# Editing a minibinder against a thiamine phosphate synthase/TenI domain

The target was a thiamine phosphate synthase/TenI domain-containing protein from Sphingomonadaceae.

Target sequence: MANLNRNIDPRRHAWLMTDPRIDDALFATLRALPPGAGVVFRHYDLSRGERHRLFLRVRRLAQARGLRISAGGGLPGAPAHGGPRAATYPVHDRRQAVAARRAGATWLFVSPVHATRSHPGTTPLGIRRAVALAQGGGGRRVALGGMTAARWLRLRYYGFDGWAAIDGLTAR

Starting minibinder: MSDYEKIKKALEELAKAKNLTPEELEEKYNEILEAIMEAGDRAYEAGDYEEFEKFKELFKELQKIADDLEKKIKKR

In silico complex, binder last:
Amino acid sequence: MANLNRNIDPRRHAWLMTDPRIDDALFATLRALPPGAGVVFRHYDLSRGERHRLFLRVRRLAQARGLRISAGGGLPGAPAHGGPRAATYPVHDRRQAVAARRAGATWLFVSPVHATRSHPGTTPLGIRRAVALAQGGGGRRVALGGMTAARWLRLRYYGFDGWAAIDGLTAR
Amino acid sequence: MSDYEKIKKALEELAKAKNLTPEELEEKYNEILEAIMEAGDRAYEAGDYEEFEKFKELFKELQKIADDLEKKIKKR
């Protein structure tokens, strides 16, 4: 165990945030994730029927791969992302951190930690504020926003149990 | 001086800082955090887990000092 960084597969601690722009690569990306990774299903711009059909395909693959899954927007058959009793919870400020804990969420998704191409006009929290929002007992913390495996490897023992990305996890 | 003593001294200097702007706080925080992370990673890769834990404690000190300074900056 002389070099623990070589013994850690950061993809086992990663969450894919699905996005319509990776649509052609979505299933290839999911198949590349190792067991223990996660996916947050989004796709809010689809009709309810189309969204549900896509979710069922994603869930089937996630189950077969041993991936964690949650979904935003009240989708039946999924643990929720955000809202009461959510399993995963988006946190951008202090009030959301409190709400996440009241919901009993296992995973707090603190964002945006760094600047991202997805939201170029948004001011990032920076590491200091992201860590401050992540403080507290219990639960697990996921860093989202401009994250890479390398950035997470630097932070893993300083407040973050995992990392999330939209583009940084897309398979080619 | 050891990495620990250098970082501890930098934390003491930050804790005494007067009239920092928010930008100066962020710059000094990031400098000290980088030093903590580099020293901690070296200790961990060497198998010196007791030393690694000392750097994690310095990280907690940094967070507390920065939080206290932020409160002072936000006063009227």
């Amino acid at each position: 165990m002389a070099n623990l960084n070589r013994n850690i597969d950061p993809r086992r601690h990663a969450w894919l945030m699905t996005d319509p722009r990776i649509d052609d690569a979505l299933f290839a990306t999911l198949r590349a994730l190792p067991p223990g990774a996660g996916v947050v299903f989004r796709h809010y711009d689809l009709s309810r029927g189309e969204r549900h059909r896509l979710f069922l395909r994603v869930r089937r693959l996630a189950q077969a791969r041993g991936l964690r899954i949650s979904a935003g927007g009240g989708l039946p058959g999924a643990p929720a992302h955000g809202g009461p009793r959510a399993a995963t919870y988006p946190v951008h400020d202090r009030r959301q951190a409190v709400a996440a804990r009241r919901a009993g969420a296992t995973w707090l998704f603190v964002s945006p930690v760094h600047a991202t191409r997805s939201h170029p006009g948004t001011t990032p929290l920076g590491i200091r504020r992201a860590v401050a929002l992540a403080q507290g007992g219990g639960g697990r913390r996921v860093a989202l926003g401009g994250m890479t495996a390398a950035r997470w490897l630097r932070l893993r023992y300083y407040g973050f149990d995992g990392w999330a990305a939209i583009d940084g996890l897309t398979a080619r | 001086m050891s990495d620990y003593e250098k970082i501890k001294k930098a934390l003491e200097e930050l804790a005494k800082a007067k009239n920092l702007t928010p930008e100066e706080l962020e710059e000094k925080y990031n400098e000290i955090l980088e030093a903590i992370m580099e020293a901690g990673d070296r200790a961990y890769e060497a198998g010196d887990y007791e030393e690694f834990e000392k750097f994690k404690e310095l990280f907690k000190e940094l967070q507390k000092i920065a939080d206290d300074l932020e409160k002072k900056i936000k006063k009227r």

Every structure and binding effect described here was predicted by computation, not measured.

## Pro22Glu

Pro22, in the binder's second helix, had no lasting contact with the target. Benchmarked against the starting design, the mutant ranked higher for predicted binding and became the reference, the design on which further edits were made. Glu22 formed a salt bridge with target Arg129, so the gain probably came from pairing an acid with a nearby positive charge.

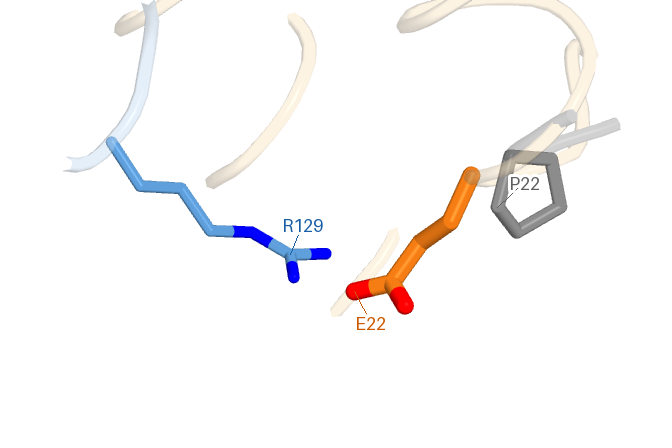
Pro22Glu beside target Arg129, with the old side chain in gray, the new one in orange and target residues in blue. Dashes in these pictures mark polar contacts in a single prediction; some don't hold up in repeat predictions, and the text doesn't count them.

## Glu26Asp+Met37Gln

In the same helix, Glu26 lay against target Arg128 and formed salt bridges with it and Arg129, while Met37 rested on target Arg154, Leu155 and Tyr158. Introducing both edits left predicted binding about steady, and the reference stayed.

Asp26 kept the salt bridges but lost the packing. Gln37 gave up Leu155 and hydrogen-bonded to the backbone and side chain of Arg154. Polar gains may have balanced lost nonpolar contact.

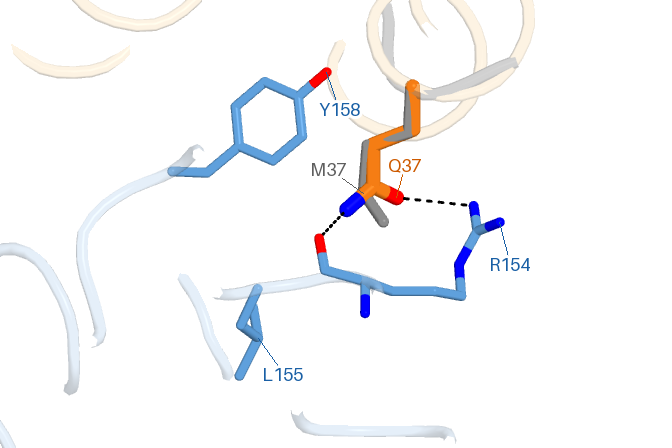
Met37Gln with target Arg154, Leu155 and Tyr158.

## Tyr44Glu

Tyr44, farther along the second helix, leaned on target Leu4. This edit seemed to leave predicted affinity far lower, and it was dropped. Glu44 hydrogen-bonded to target Tyr157, but the Leu4 contact vanished, as did one between binder Ala66 and target Arg128. In this setting, the new bond apparently could not replace the ring's packing.

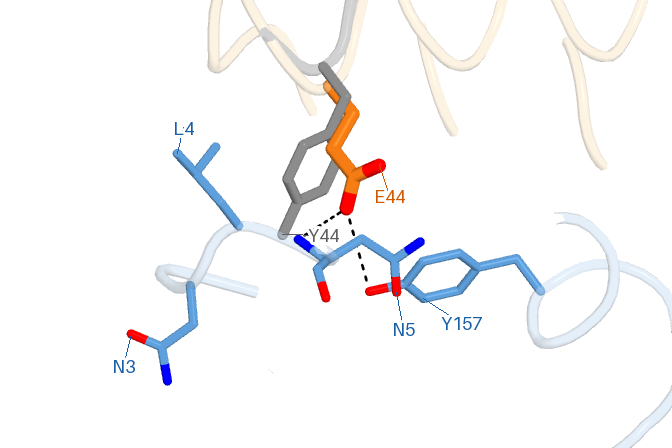
Tyr44Glu with target Asn3, Leu4, Asn5 and Tyr157.

## Glu26Arg+Phe52Leu

Glu26 paired with target Arg128 and Arg129, and Phe52, in the binder's third helix, lay against target Tyr157. Against the reference, the mutant ranked far lower for predicted binding and was discarded. It could not be placed reliably on the target. An arginine facing arginines could be repelled, and leucine offers less surface than phenylalanine, but neither effect was isolated.

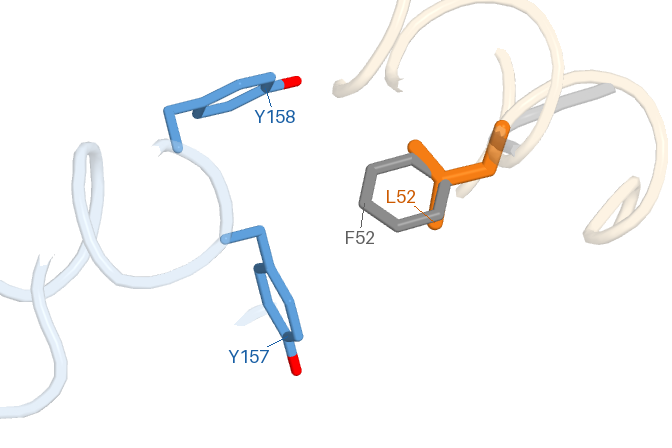
Phe52Leu near target Tyr157 and Tyr158, with the mutant laid onto the earlier design's pose.

## Leu33Phe+Glu34Asp

Midway along the second helix, Leu33 touched target Ile127, and Glu34 formed a salt bridge with target Arg154. With these edits, predicted binding became much looser, so neither was kept. The model gave no trustworthy arrangement of the complex. The ring may have crowded the interface, or the shorter acid may have fallen short of its partner.

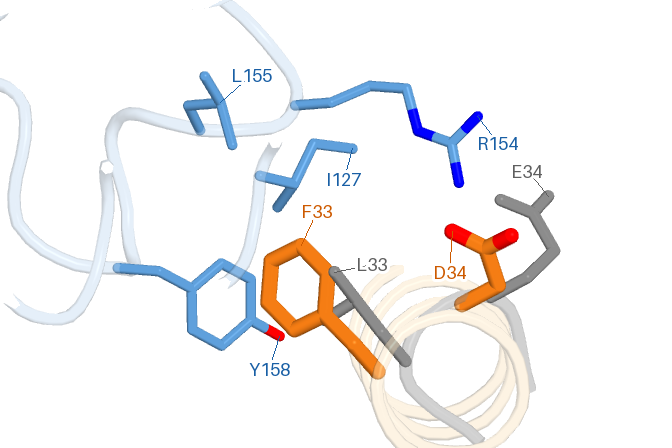
Leu33Phe+Glu34Asp with target Ile127, Arg154, Leu155 and Tyr158.

## Lys56Met

Lys56, in the third helix, only grazed target Tyr157 and Tyr158. The edit appeared to lower predicted affinity, and the reference stood. Met56 contacted target Leu153, Arg154 and Tyr157, but with the binder in a different pose. That shift may have cost more than the new packing supplied.

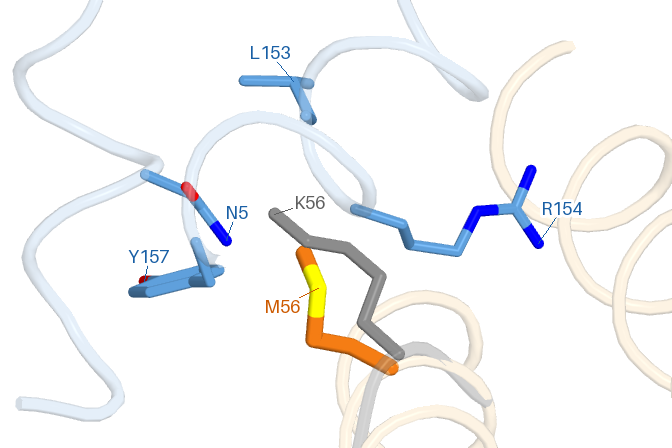
Lys56Met with target Asn5, Leu153, Arg154 and Tyr157, the old binder being laid onto the new pose.

## Leu33Trp+Glu38Gln+Tyr44Trp+Phe59Tyr

Leu33 touched target Ile127, Glu38 brushed target Arg154, Tyr44 met target Leu4, and Phe59 sat against target Val131 and Tyr158. Compared with the reference, this mutant ranked far lower for predicted binding and was set aside. No dependable pose emerged. Several enlarged side chains may have overfilled the interface, though no single edit could be blamed.

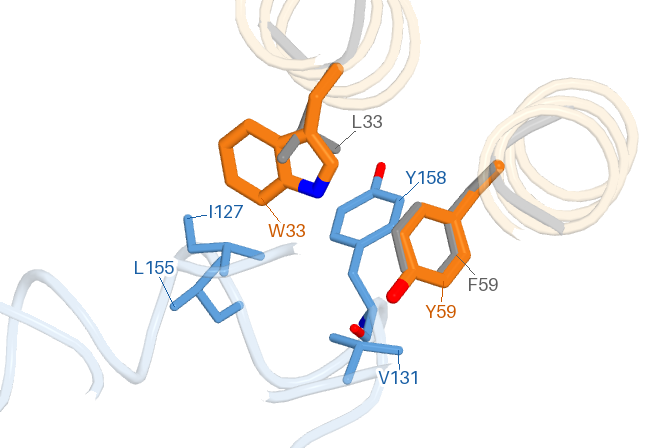
Phe59Tyr and Leu33Trp near target Ile127, Val131, Leu155 and Tyr158, with the mutant laid onto the earlier design's pose.

## Met37Gln+Glu45Lys

Met37 rested on target Arg154, Leu155 and Tyr158, while Glu45 skimmed target Ala2, Asn3 and Leu4. Making these edits gave tighter predicted binding, and both entered the reference.

Gln37 again hydrogen-bonded to the backbone and side chain of Arg154 while staying against Tyr158. Lys45 found no consistent partner. Elsewhere, binder Leu25 gained packing with target Arg128, and binder Gln63 bonded to that residue's backbone. Glutamine plausibly suited a site with both polar and nonpolar surfaces, but the same contacts had brought no net gain alongside Asp26, so the credit belonged to the pair.

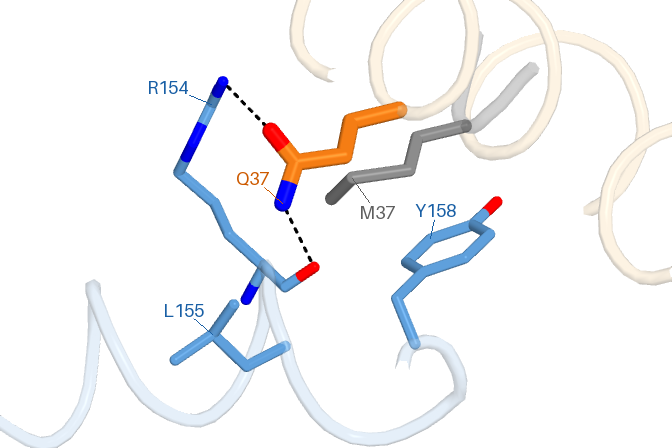
Met37Gln with target Arg154, Leu155 and Tyr158.

## Glu22Lys+Ile36Thr+Phe52Trp+Phe59Val

Glu22 paired with target Arg129, Ile36 touched target Tyr158, and Phe52 met target Tyr157. Phe59 covered target Val131, Tyr158 and Gly159. Together, the edits seemed to leave predicted affinity much lower, and none was retained. The binder's placement was uncertain. Charge reversal beside Arg129 and smaller side chains around Tyr158 were both plausible causes, and the bulkier Trp52 could also have contributed.

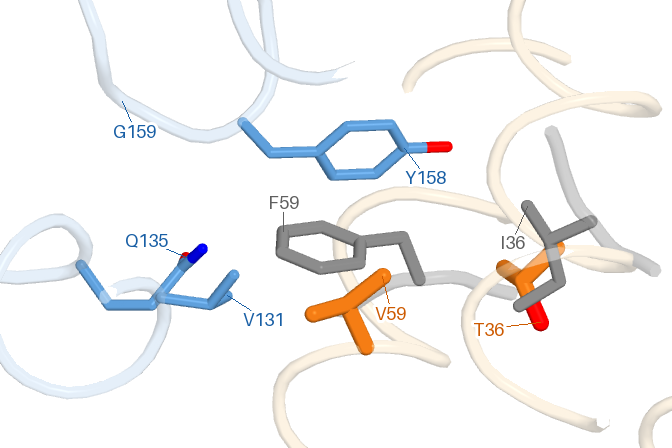
Phe59Val and Ile36Thr with target Val131, Gln135, Tyr158 and Gly159.

## Glu26Asp+Tyr29Phe+Tyr44Glu+Lys56Met

Glu26 lay along target Arg128 in a salt bridge, and Tyr29 contacted target Ile127 and Arg128. Tyr44 and Lys56 now both touched target Tyr157. Benchmarked against the reference, the mutant ranked higher for predicted binding and replaced it.

Asp26 kept the salt bridge, Phe29 lay against target Arg128 and Val131, and Met56 met target Tyr158. Glu44 contacted target Leu4, Arg6 and Tyr157, hydrogen-bonded to Tyr157, and formed a salt bridge with target Arg156. Binder Leu33 moved from Ile127 to Tyr158, while binder Gln63 lost its hold on Arg128 and Val131.

Tyr44Glu and Lys56Met had each lowered predicted binding alone. Here Glu44 had a charged partner that it had lacked before, suggesting that an edit's value depended on the surrounding sequence and how the binder sat.

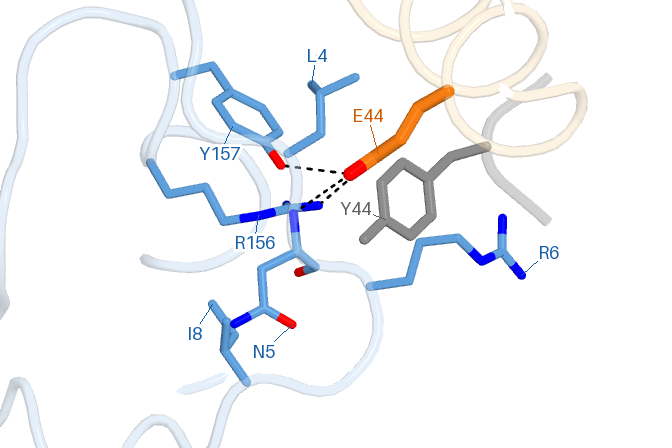
Tyr44Glu with target Leu4, Asn5, Arg6, Ile8, Arg156 and Tyr157.

## Glu38Asp

Glu38, in the second helix, had no persistent target contact at this stage. Introducing aspartate tightened predicted binding, and the edit was carried forward. Asp38 formed a salt bridge with target Arg154, and binder Met56 gained contact with target Tyr157. Since the charge was unchanged, the shorter side chain probably positioned it better.

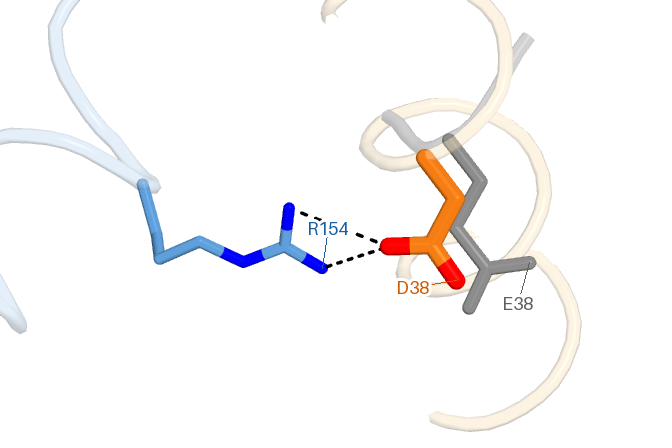
Glu38Asp beside target Arg154.

## Asn30Ala+Ala66Ser

Asn30, in the second helix, lightly touched target Ile127 and Arg128, and Ala66, in the third, grazed Arg128. The pair appeared to raise predicted affinity, and this mutant became the reference.

Both new residues remained marginal, Ala30 by Ile127 and Ser66 by Arg128, so their own contacts did not explain the gain. The effect may have been indirect, since binder Phe29 gained packing with target Ile127 and Val131. The improvement came despite binder Lys74 approaching the like-charged target Arg94.

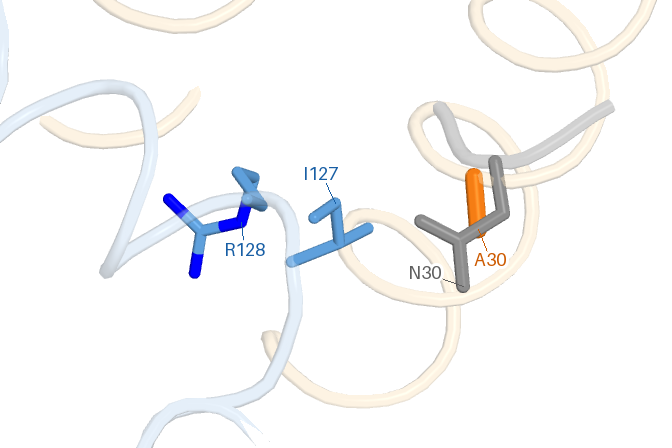
Asn30Ala with target Ile127 and Arg128.

## Gln37Ser+Gln63Asn

Gln37 hydrogen-bonded to target Arg154 and lay against both it and target Tyr158. Gln63, in the third helix, touched and hydrogen-bonded to target Gln135. Set against the reference, the mutant ranked lower for predicted binding and was not adopted.

Ser37 kept the hydrogen bonds but lost packing with Arg154, while Asn63 kept its packing but lost the hydrogen bond. The salt bridge from binder Glu70 to target Arg94 also disappeared. Reduced reach at either position may have been responsible.

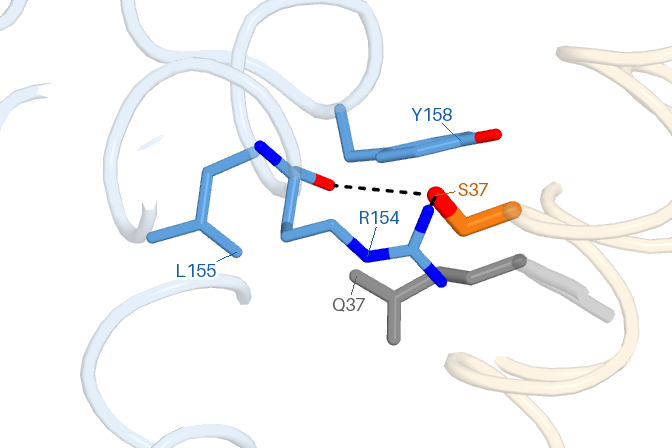
Gln37Ser with target Arg154, Leu155 and Tyr158.

## Met56Val

Met56 rested against target Tyr158. With valine introduced, predicted binding was far looser, and methionine stayed. Val56 scarcely reached Tyr158, and new contacts from binder Leu33 to target Ile127 and from binder Tyr49 to target Leu4 did not compensate. Valine was probably too short, and its branched shape is also less suited to a helix.

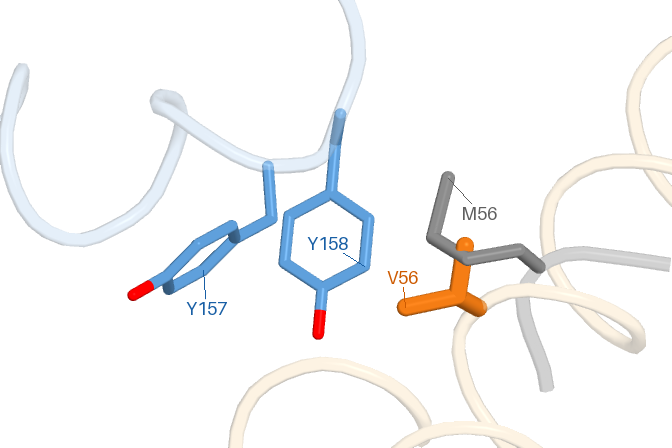
Met56Val with target Tyr157 and Tyr158.

## Phe59Trp

Phe59, in the third helix, contacted target Val131, Gln135 and Tyr158. Tryptophan seemed to leave predicted affinity lower, so the reference was unchanged. Trp59 kept Val131 and Tyr158 but lost Gln135. Elsewhere, binder Phe29 lost packing with Val131, binder Gln63 lost packing with Gln135, and binder Glu70 lost its salt bridge to target Arg94. The larger ring may have nudged these neighbors away.

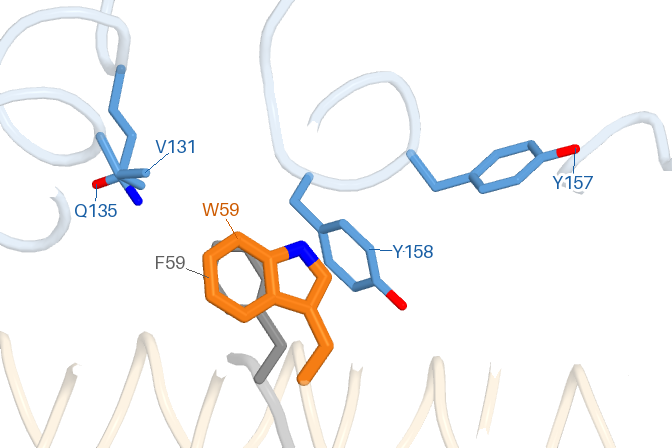
Phe59Trp with target Val131, Gln135, Tyr157 and Tyr158.

## The resulting design

The best design was the reference established by Asn30Ala+Ala66Ser. It also carried Pro22Glu, Glu26Asp, Tyr29Phe, Met37Gln, Glu38Asp, Tyr44Glu, Glu45Lys and Lys56Met. Its predicted binding ranked far above that of the start, and its interface was modelled with confidence.

Final sequence: MSDYEKIKKALEELAKAKNLTEEELDEKFAEILEAIQDAGDRAEKAGDYEEFEKFMELFKELQKISDDLEKKIKKR

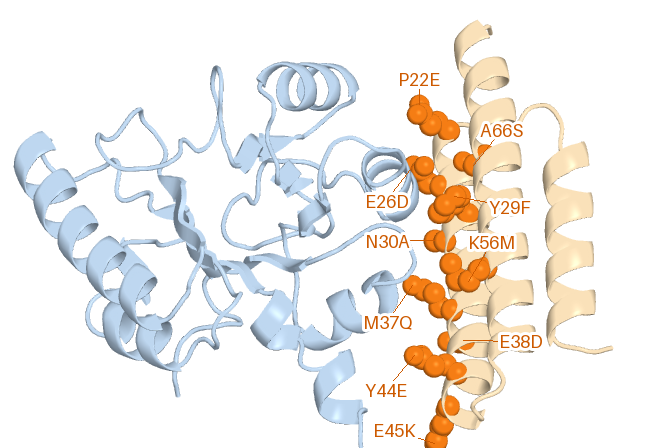
The whole final complex, with the target in pale blue, the binder in pale orange and side chains that differ from the start as orange spheres.

## What the target wants from a binder

The predictions favored acids facing the target's arginines. Binder Glu22, Asp26 and Glu70 gathered around target Arg128, with Glu22 also reaching Arg129 and Glu70 reaching Arg94. Binder Asp38 and Asp41 paired with target Arg154. Binder Glu44 was favored only in a combination where it reached target Arg156.

Between these charges, the predictions favored closely fitted nonpolar side chains. Binder Leu33, Ile36, Met56 and Phe59 surrounded target Tyr158, Phe52 met target Tyr157, and Phe29 covered target Ile127, Arg128 and Val131. Glutamines at binder positions 37 and 63 combined packing with hydrogen bonds to target Arg154 and Gln135, respectively.

The clearest changes to avoid were valine in place of the binder's Met56 and tryptophan in place of its Phe59. Positive charges at binder positions 22 and 26, larger rings at 33, and shorter side chains at 37 and 63 were also disfavored, although these appeared only alongside other edits.